# Nanobody edits against molybdopterin synthase catalytic subunit

The target is molybdopterin synthase catalytic subunit: MSVELVNGPFDPWARLARAQANLTSQTQCGACAVFVGSMRDFNEGDAVNDMTLEHYPGMTERALSRIVAEAEERWPLGEALIAHRVGPITPGESIVLTAVWSAHREAAFAACRYLIEELKHRAPFWKKETLTAGGTRWVTRNTPAGDGTDQSAGASS

The starting nanobody, numbered sequentially along its chain, is: DVQLVESGGGLVQPGGSLRLSCAASGRRISKYNMGWFRQAPGKEREFIGAIITGVGTIYYAVSEKGRFTISRDNSKNTLYLQMNSLRPEDTAVYYCAAFGAIDYDEEEEPDIYWGQGTLVTVSS

Here is the predicted structure of the unmutated complex.
Amino acid sequence: MSVELVNGPFDPWARLARAQANLTSQTQCGACAVFVGSMRDFNEGDAVNDMTLEHYPGMTERALSRIVAEAEERWPLGEALIAHRVGPITPGESIVLTAVWSAHREAAFAACRYLIEELKHRAPFWKKETLTAGGTRWVTRNTPAGDGTDQSAGASS
Amino acid sequence: DVQLVESGGGLVQPGGSLRLSCAASGRRISKYNMGWFRQAPGKEREFIGAIITGVGTIYYAVSEKGRFTISRDNSKNTLYLQMNSLRPEDTAVYYCAAFGAIDYDEEEEPDIYWGQGTLVTVSS
């Protein structure tokens, strides 16, 4: 399976090692590109709150599998992997592992970059708001339309 | 940031139909996964369905069984929910959402934007 959702803390390095050990094309892949995304501390000196990622099971796996399939269609890959955390996450914990194996480095870098960039925008997760008293509610953010400035990130390909 | 405003809710008889609209401003909805959720009194939030950015694949929760249809009009920057064969158990506040912007190496961006909701009441 090239896509896995992880419901608790995971060790991306152990997962990567297992994927490497199970390659059927190991002697044909001279390159492996890897991205590991982790939750950062975003307050100056202050403790950072947990976040909880929710999703709809089934939809998520299919959406992520489509991203992998697109990468496999565009580049000659030996293997591609996404492992993504769901549920509660604390600062310093891993959120995502993407890995690709290919014969040469250009395809590996390009496909790995594609996986993480497409995940950033297309992965169908949402945050759950956590109340201070231990309750939960929807994360709500709706800023007034004032100056409707659209800045699509200037894409560089 | 994106701002979402739902409309089209109201009172409807069982078996009737409603079309909800979600007008977006600030950003183009084509850049987000766009979805519909609802929350009935005393119940947890329930996912209805979503259209995924890029290829535009639409997914529905199993519980909807073909009664609801999601669509969008990119030129009007608007998401729609067509609801048919309505039942009293469909009574809820319906929410539009834009999601899928997870920053794996930044800490401040919210990954979902919600509208204020529009009330749908189905009663005889």

All structures and binding outcomes here are computed predictions, not measurements.

## Trial 1: T53->V/E107->D

Binder T53 in CDR2 rests against target R122, and E107 in CDR3 forms a salt bridge with target R40. Engineered into the starting design, these edits are predicted to preserve binding, and the start remains the current lead.

V53 keeps its contact, while the shorter D107 only grazes target R40, suggesting that this bridge is dispensable.

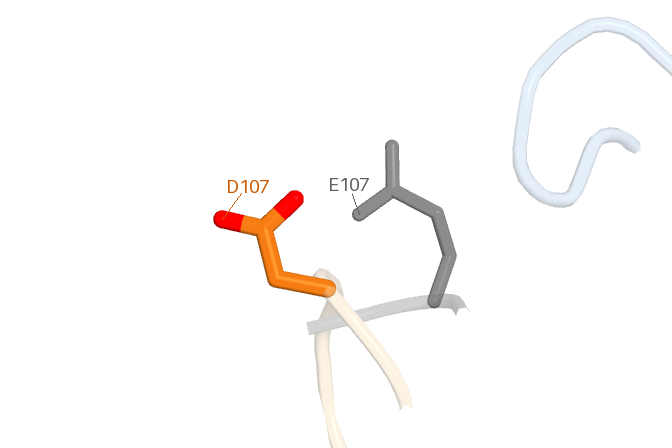
E107->D, with the old binder overlaid on the new pose: old side chains are gray, new ones orange and target residues blue, though none is near enough here. The close-ups each come from a single predicted structure, whose polar contacts are dashed; only those that persist from model to model count as bonds in the text.

## Trial 2: G26->L/N33->S/A50->S/D111->K

In CDR1, G26 has no steady contact and N33 hydrogen-bonds to the backbone of target R122 and A123. CDR2's A50 grazes target M59, and CDR3's D111 meets target K127. This variant is predicted to be a far weaker binder and is dropped.

No reliable pose emerges, so contacts cannot explain the loss.

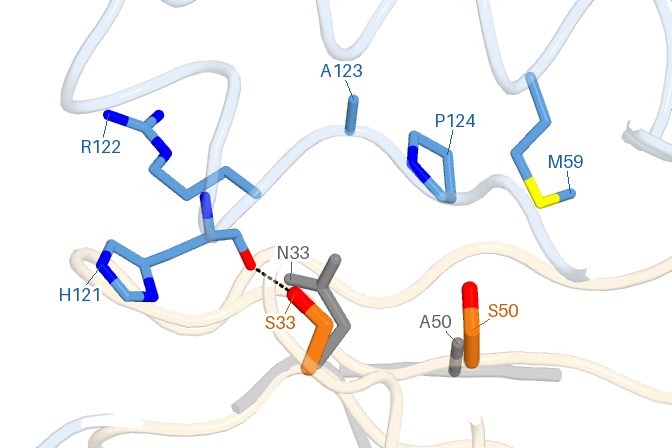
N33->S/A50->S beside target M59, R122 and A123.

## Trial 3: R27->N/F99->Q/G100->L/Y104->M

CDR1's R27 and CDR3's G100 only brush the target. Binder F99 lies against target P124 and W126, while Y104 occupies a pocket of target F35, I95, V96, I116, L119 and K120, hydrogen-bonding to H84 there. The modelled interface after these edits is far less stable, and they are dropped.

The binder cannot be placed reliably. Removing aromatic rings from hydrophobic surfaces is a plausible cause, though no edit is isolated.

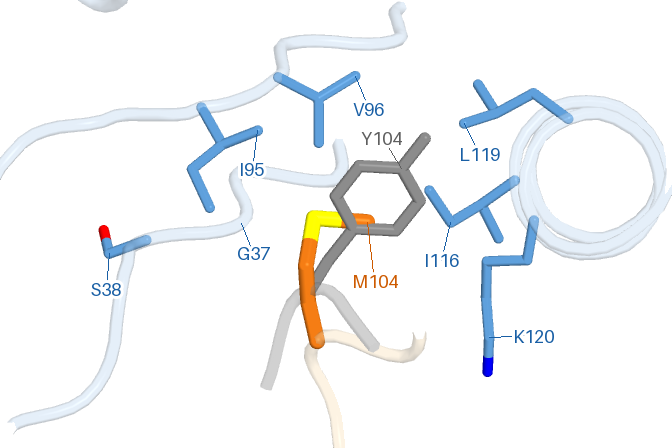
Y104->M among target I95, V96, I116 and L119.

## Trial 4: Y59->W/D103->Q

CDR2's Y59 touches target M59 and R62, and CDR3's D103 forms a salt bridge with target K120. The edited binder is predicted to engage the target about as tightly as the current lead, which stays.

W59 covers target Y56, G58 and M59, while Q103 loses steady contact. Added packing may offset the lost bridge, or neither may matter much.

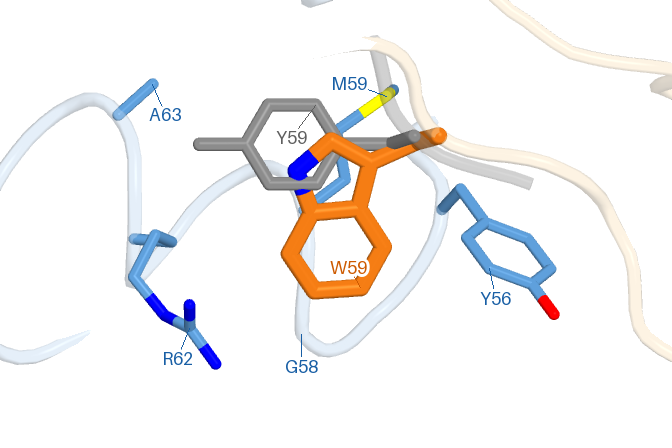
Y59->W beside target Y56, G58, M59 and R62.

## Trial 5: E106->D/I112->Q

In CDR3, E106 grazes target R40 and I112 sits against target W126 and V139. With these edits, affinity is expected to rise, and the variant becomes the current lead.

D106 remains a marginal contact. Q112 stays against target W126 and adds a hydrogen bond to the backbone of target K127, which isoleucine's side chain cannot make. That may explain the gain, although the edits come together and the pose shifts.

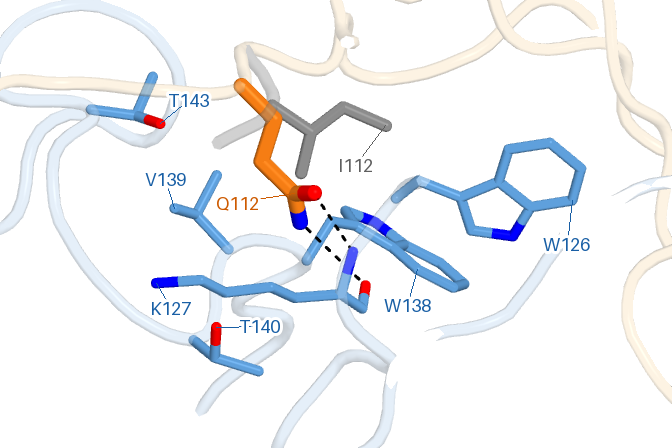
I112->Q beside target W126, K127 and V139.

## Trial 6: A101->G/E107->Q/P110->H/D111->N

These CDR3 residues touch little in the current lead: A101 brushes target K120, E107 target M39 and F42, and D111 target R141 and N142, while P110 has no steady partner. Introducing the edits increases predicted affinity, and all are carried forward.

G101 makes backbone hydrogen bonds with target K120 and A123. Q107 settles against target M39, M51 and I95 and hydrogen-bonds to S38, R40 and K127. Binder H110 and N111 make no lasting contact. Glycine's flexibility and a neutral residue at 107 may together let the loop seat more closely.

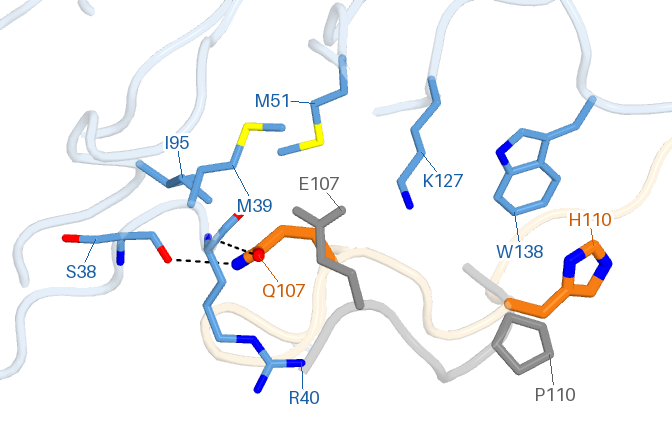
E107->Q/P110->H with target S38, M39, R40, M51 and I95.

## Trial 7: N33->E/I102->Q/D103->Y/H110->F

Binder N33 bonds to the backbone of target R122, I102 touches target L53, D103 pairs with target K120, and H110 is free. Together, these edits are predicted to loosen binding greatly and are dropped.

E33 loses the backbone bond, and Q102 moves to target K120. Y103 and F110 both reach target K127, but binder Y104 loses its bond to target H84. The new contacts apparently cannot repay a disturbed hydrogen-bond network.

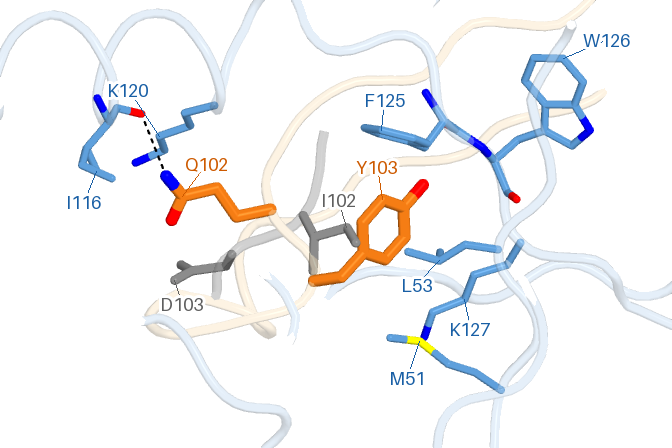
D103->Y/I102->Q near target L53, K120 and F125, with the old binder overlaid on the new pose.

## Trial 8: Y59->D/Q107->V

Binder Y59 touches target M59 and R62, while Q107 hydrogen-bonds to target S38, R40 and K127. The variant is predicted to be neither stronger nor weaker, so the current lead stays.

D59 gains a salt bridge with target R62. V107 loses the hydrogen bonds but still meets target M39, M51 and I95. Packing may suffice there, or the new bridge may compensate.

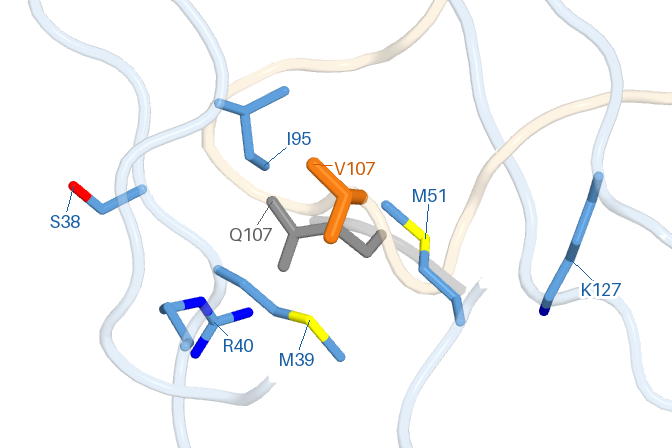
Q107->V beside target M39, M51 and I95.

## Trial 9: G100->Y/Y104->A

Binder G100 skims target K120, H121, A123 and F125, and Y104 fills the hydrophobic pocket. The modelled interface after these edits is less stable, and they are dropped.

Y100 meets target H121, while A104 reaches only target G37 and I95. An underfilled pocket is a likely cost, though bulk at 100 may contribute.

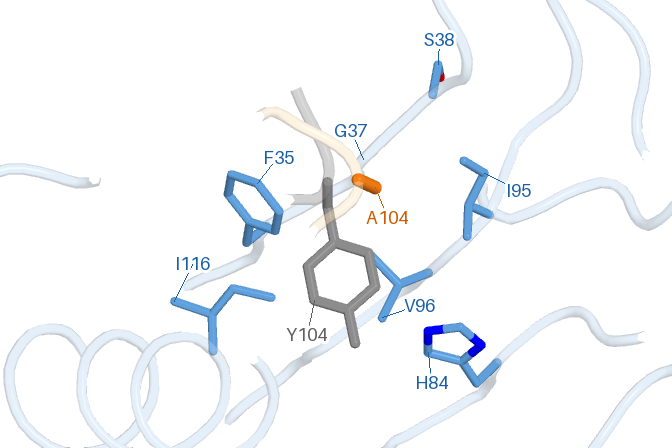
Y104->A among target F35, G37, H84 and I95.

## Trial 10: E108->D/H110->P

CDR3's E108 touches target N43 near the like-charged E44, and binder H110 has no steady partner. The edited binder is predicted to hold about as tightly as the current lead, which stays.

D108 adds a salt bridge with target R40, and P110 meets target R141. Binder Q107 loses contacts with target I95 and K127, perhaps cancelling those gains.

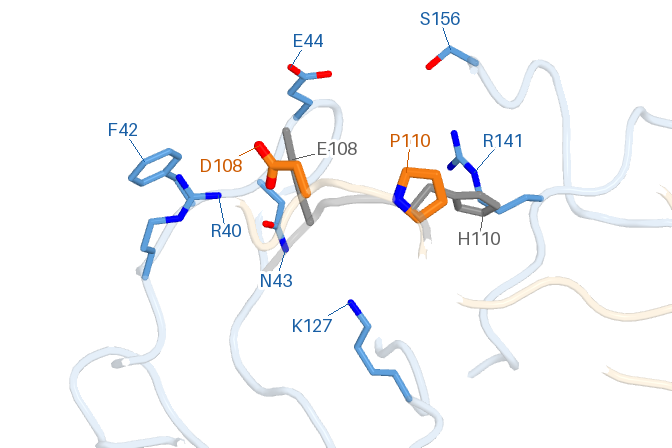
E108->D/H110->P with target R40, N43, E44 and R141.

## Trial 11: G101->F/H110->D

Binder G101 bonds to the backbone of target K120 and A123, while H110 is unengaged. With these edits, affinity is expected to hold steady, and the current lead stays.

F101 trades those bonds for packing against target K120 and H121, and D110 grazes target K127. Binder I102 regains a backbone bond with target K120, so the loop seems to have another way to attach.

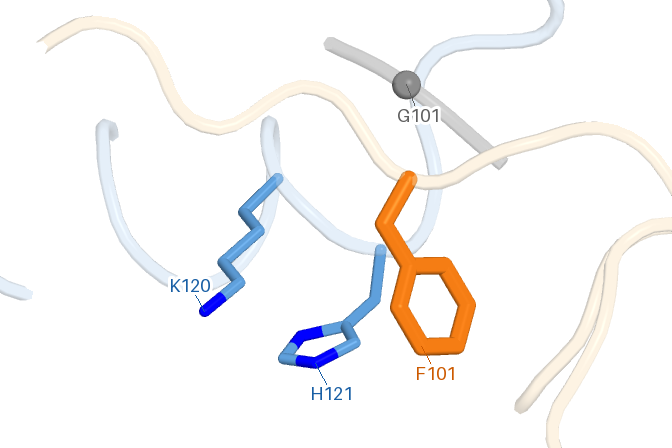
G101->F beside target K120 and H121, with the old binder overlaid on the new pose.

## Trial 12: N33->R/T53->A

Binder N33 and T53 both contact target R122. Introducing these edits sharply decreases predicted affinity, and they are dropped.

R33 bonds instead to the backbone of target A123 and F125, and A53 merely brushes target H121. Binder I52 and F99 both leave target P124. The long arginine, the shortened residue 53, or both may unseat the neighbouring loops.

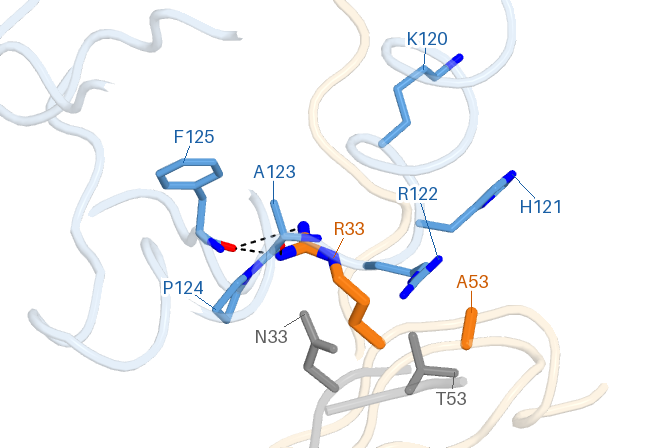
N33->R/T53->A along target K120 to F125.

## Trial 13: N33->T/A50->F/V55->N/Q112->F

Binder N33 and Q112 bond to the target backbone at R122 and K127, respectively. In CDR2, A50 grazes target M59 and V55 touches target R66. These edits are predicted to loosen binding and are dropped.

T33 switches its bond to target H121, N55 makes only glancing contacts, and F112 keeps target W126 but loses the backbone bond. F50 reaches target W126 as binder F99 leaves it. Added aromatic surface seems a poor exchange for the original contacts.

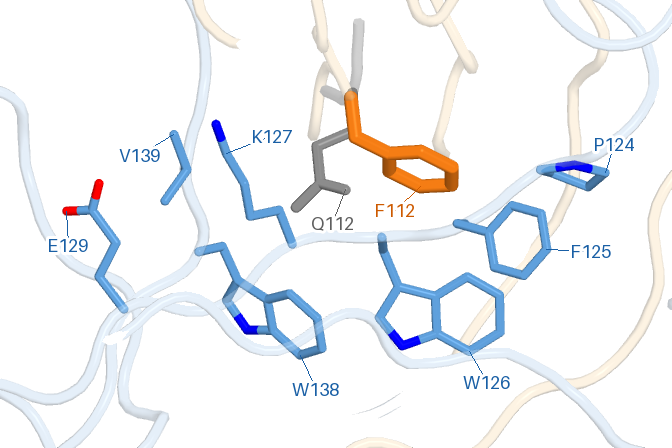
Q112->F beside target W126 and K127.

## Trial 14: T53->I/Y104->F

Binder T53 rests against target R122, and Y104 hydrogen-bonds to target H84 in the pocket. The variant is predicted to bind about equally well, so the current lead stays.

I53 retains its contact. F104 lacks the hydrogen bond but meets target F35, G37, I95 and V96, suggesting that the ring matters more than the hydroxyl.

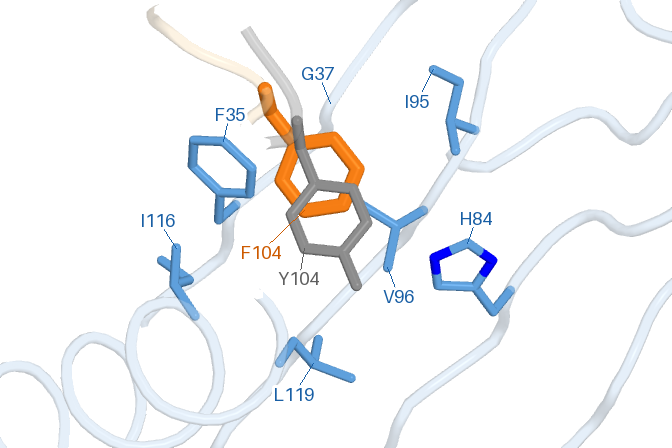
Y104->F among target F35, H84, I95 and V96.

## Trial 15: Y59->M/G100->Y/G101->M/D106->T

Binder Y59 touches target M59 and R62, G100 skims the surface, G101 bonds to target K120 and A123, and D106 now pairs with target R40. The modelled interface after these edits is far less stable, and they are dropped.

Binder M59 keeps the same partners. Y100 meets target H121 and A145, while M101 reaches target L53, H84 and F125 but loses the A123 bond. T106 gives up the salt bridge. Replacing both glycines may strain the loop, and the lost charge may add to the cost.

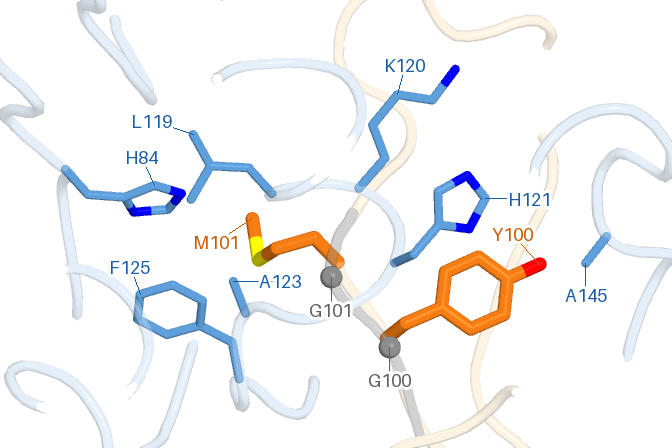
G101->M/G100->Y near target H84, K120, H121 and F125.

## Final design: A101->G/E106->D/E107->Q/P110->H/D111->N/I112->Q

The best design comes from trial 6, includes the edits of trial 5, and is predicted to bind far better than the start: DVQLVESGGGLVQPGGSLRLSCAASGRRISKYNMGWFRQAPGKEREFIGAIITGVGTIYYAVSEKGRFTISRDNSKNTLYLQMNSLRPEDTAVYYCAAFGGIDYDDQEEHNQYWGQGTLVTVSS

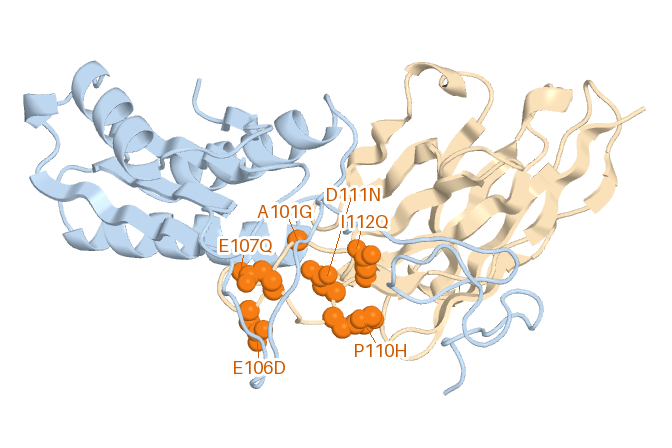
The final complex, with the target pale blue, the binder pale orange and side chains changed from the start as orange spheres.

The predictions favor an interface carried by CDR3. Binder position 104 wants an aromatic ring, tyrosine or phenylalanine, in the pocket around target F35, I95 and V96. Glutamine suits 112, where it reaches the backbone of target K127, and a neutral side chain suits 107, against target M39 and M51. Binder F99 and framework F37 and F47 cover target W126, while N33 holds the backbone of target R122, with threonine, valine or isoleucine alongside at 53.

Binder positions 59 and 110 appear tolerant, and extra salt bridges bring no clear predicted gain. The predictions argue against removing the ring at 104, enlarging G100 or replacing N33. Every variant doing so fares worse, although each also carries other edits.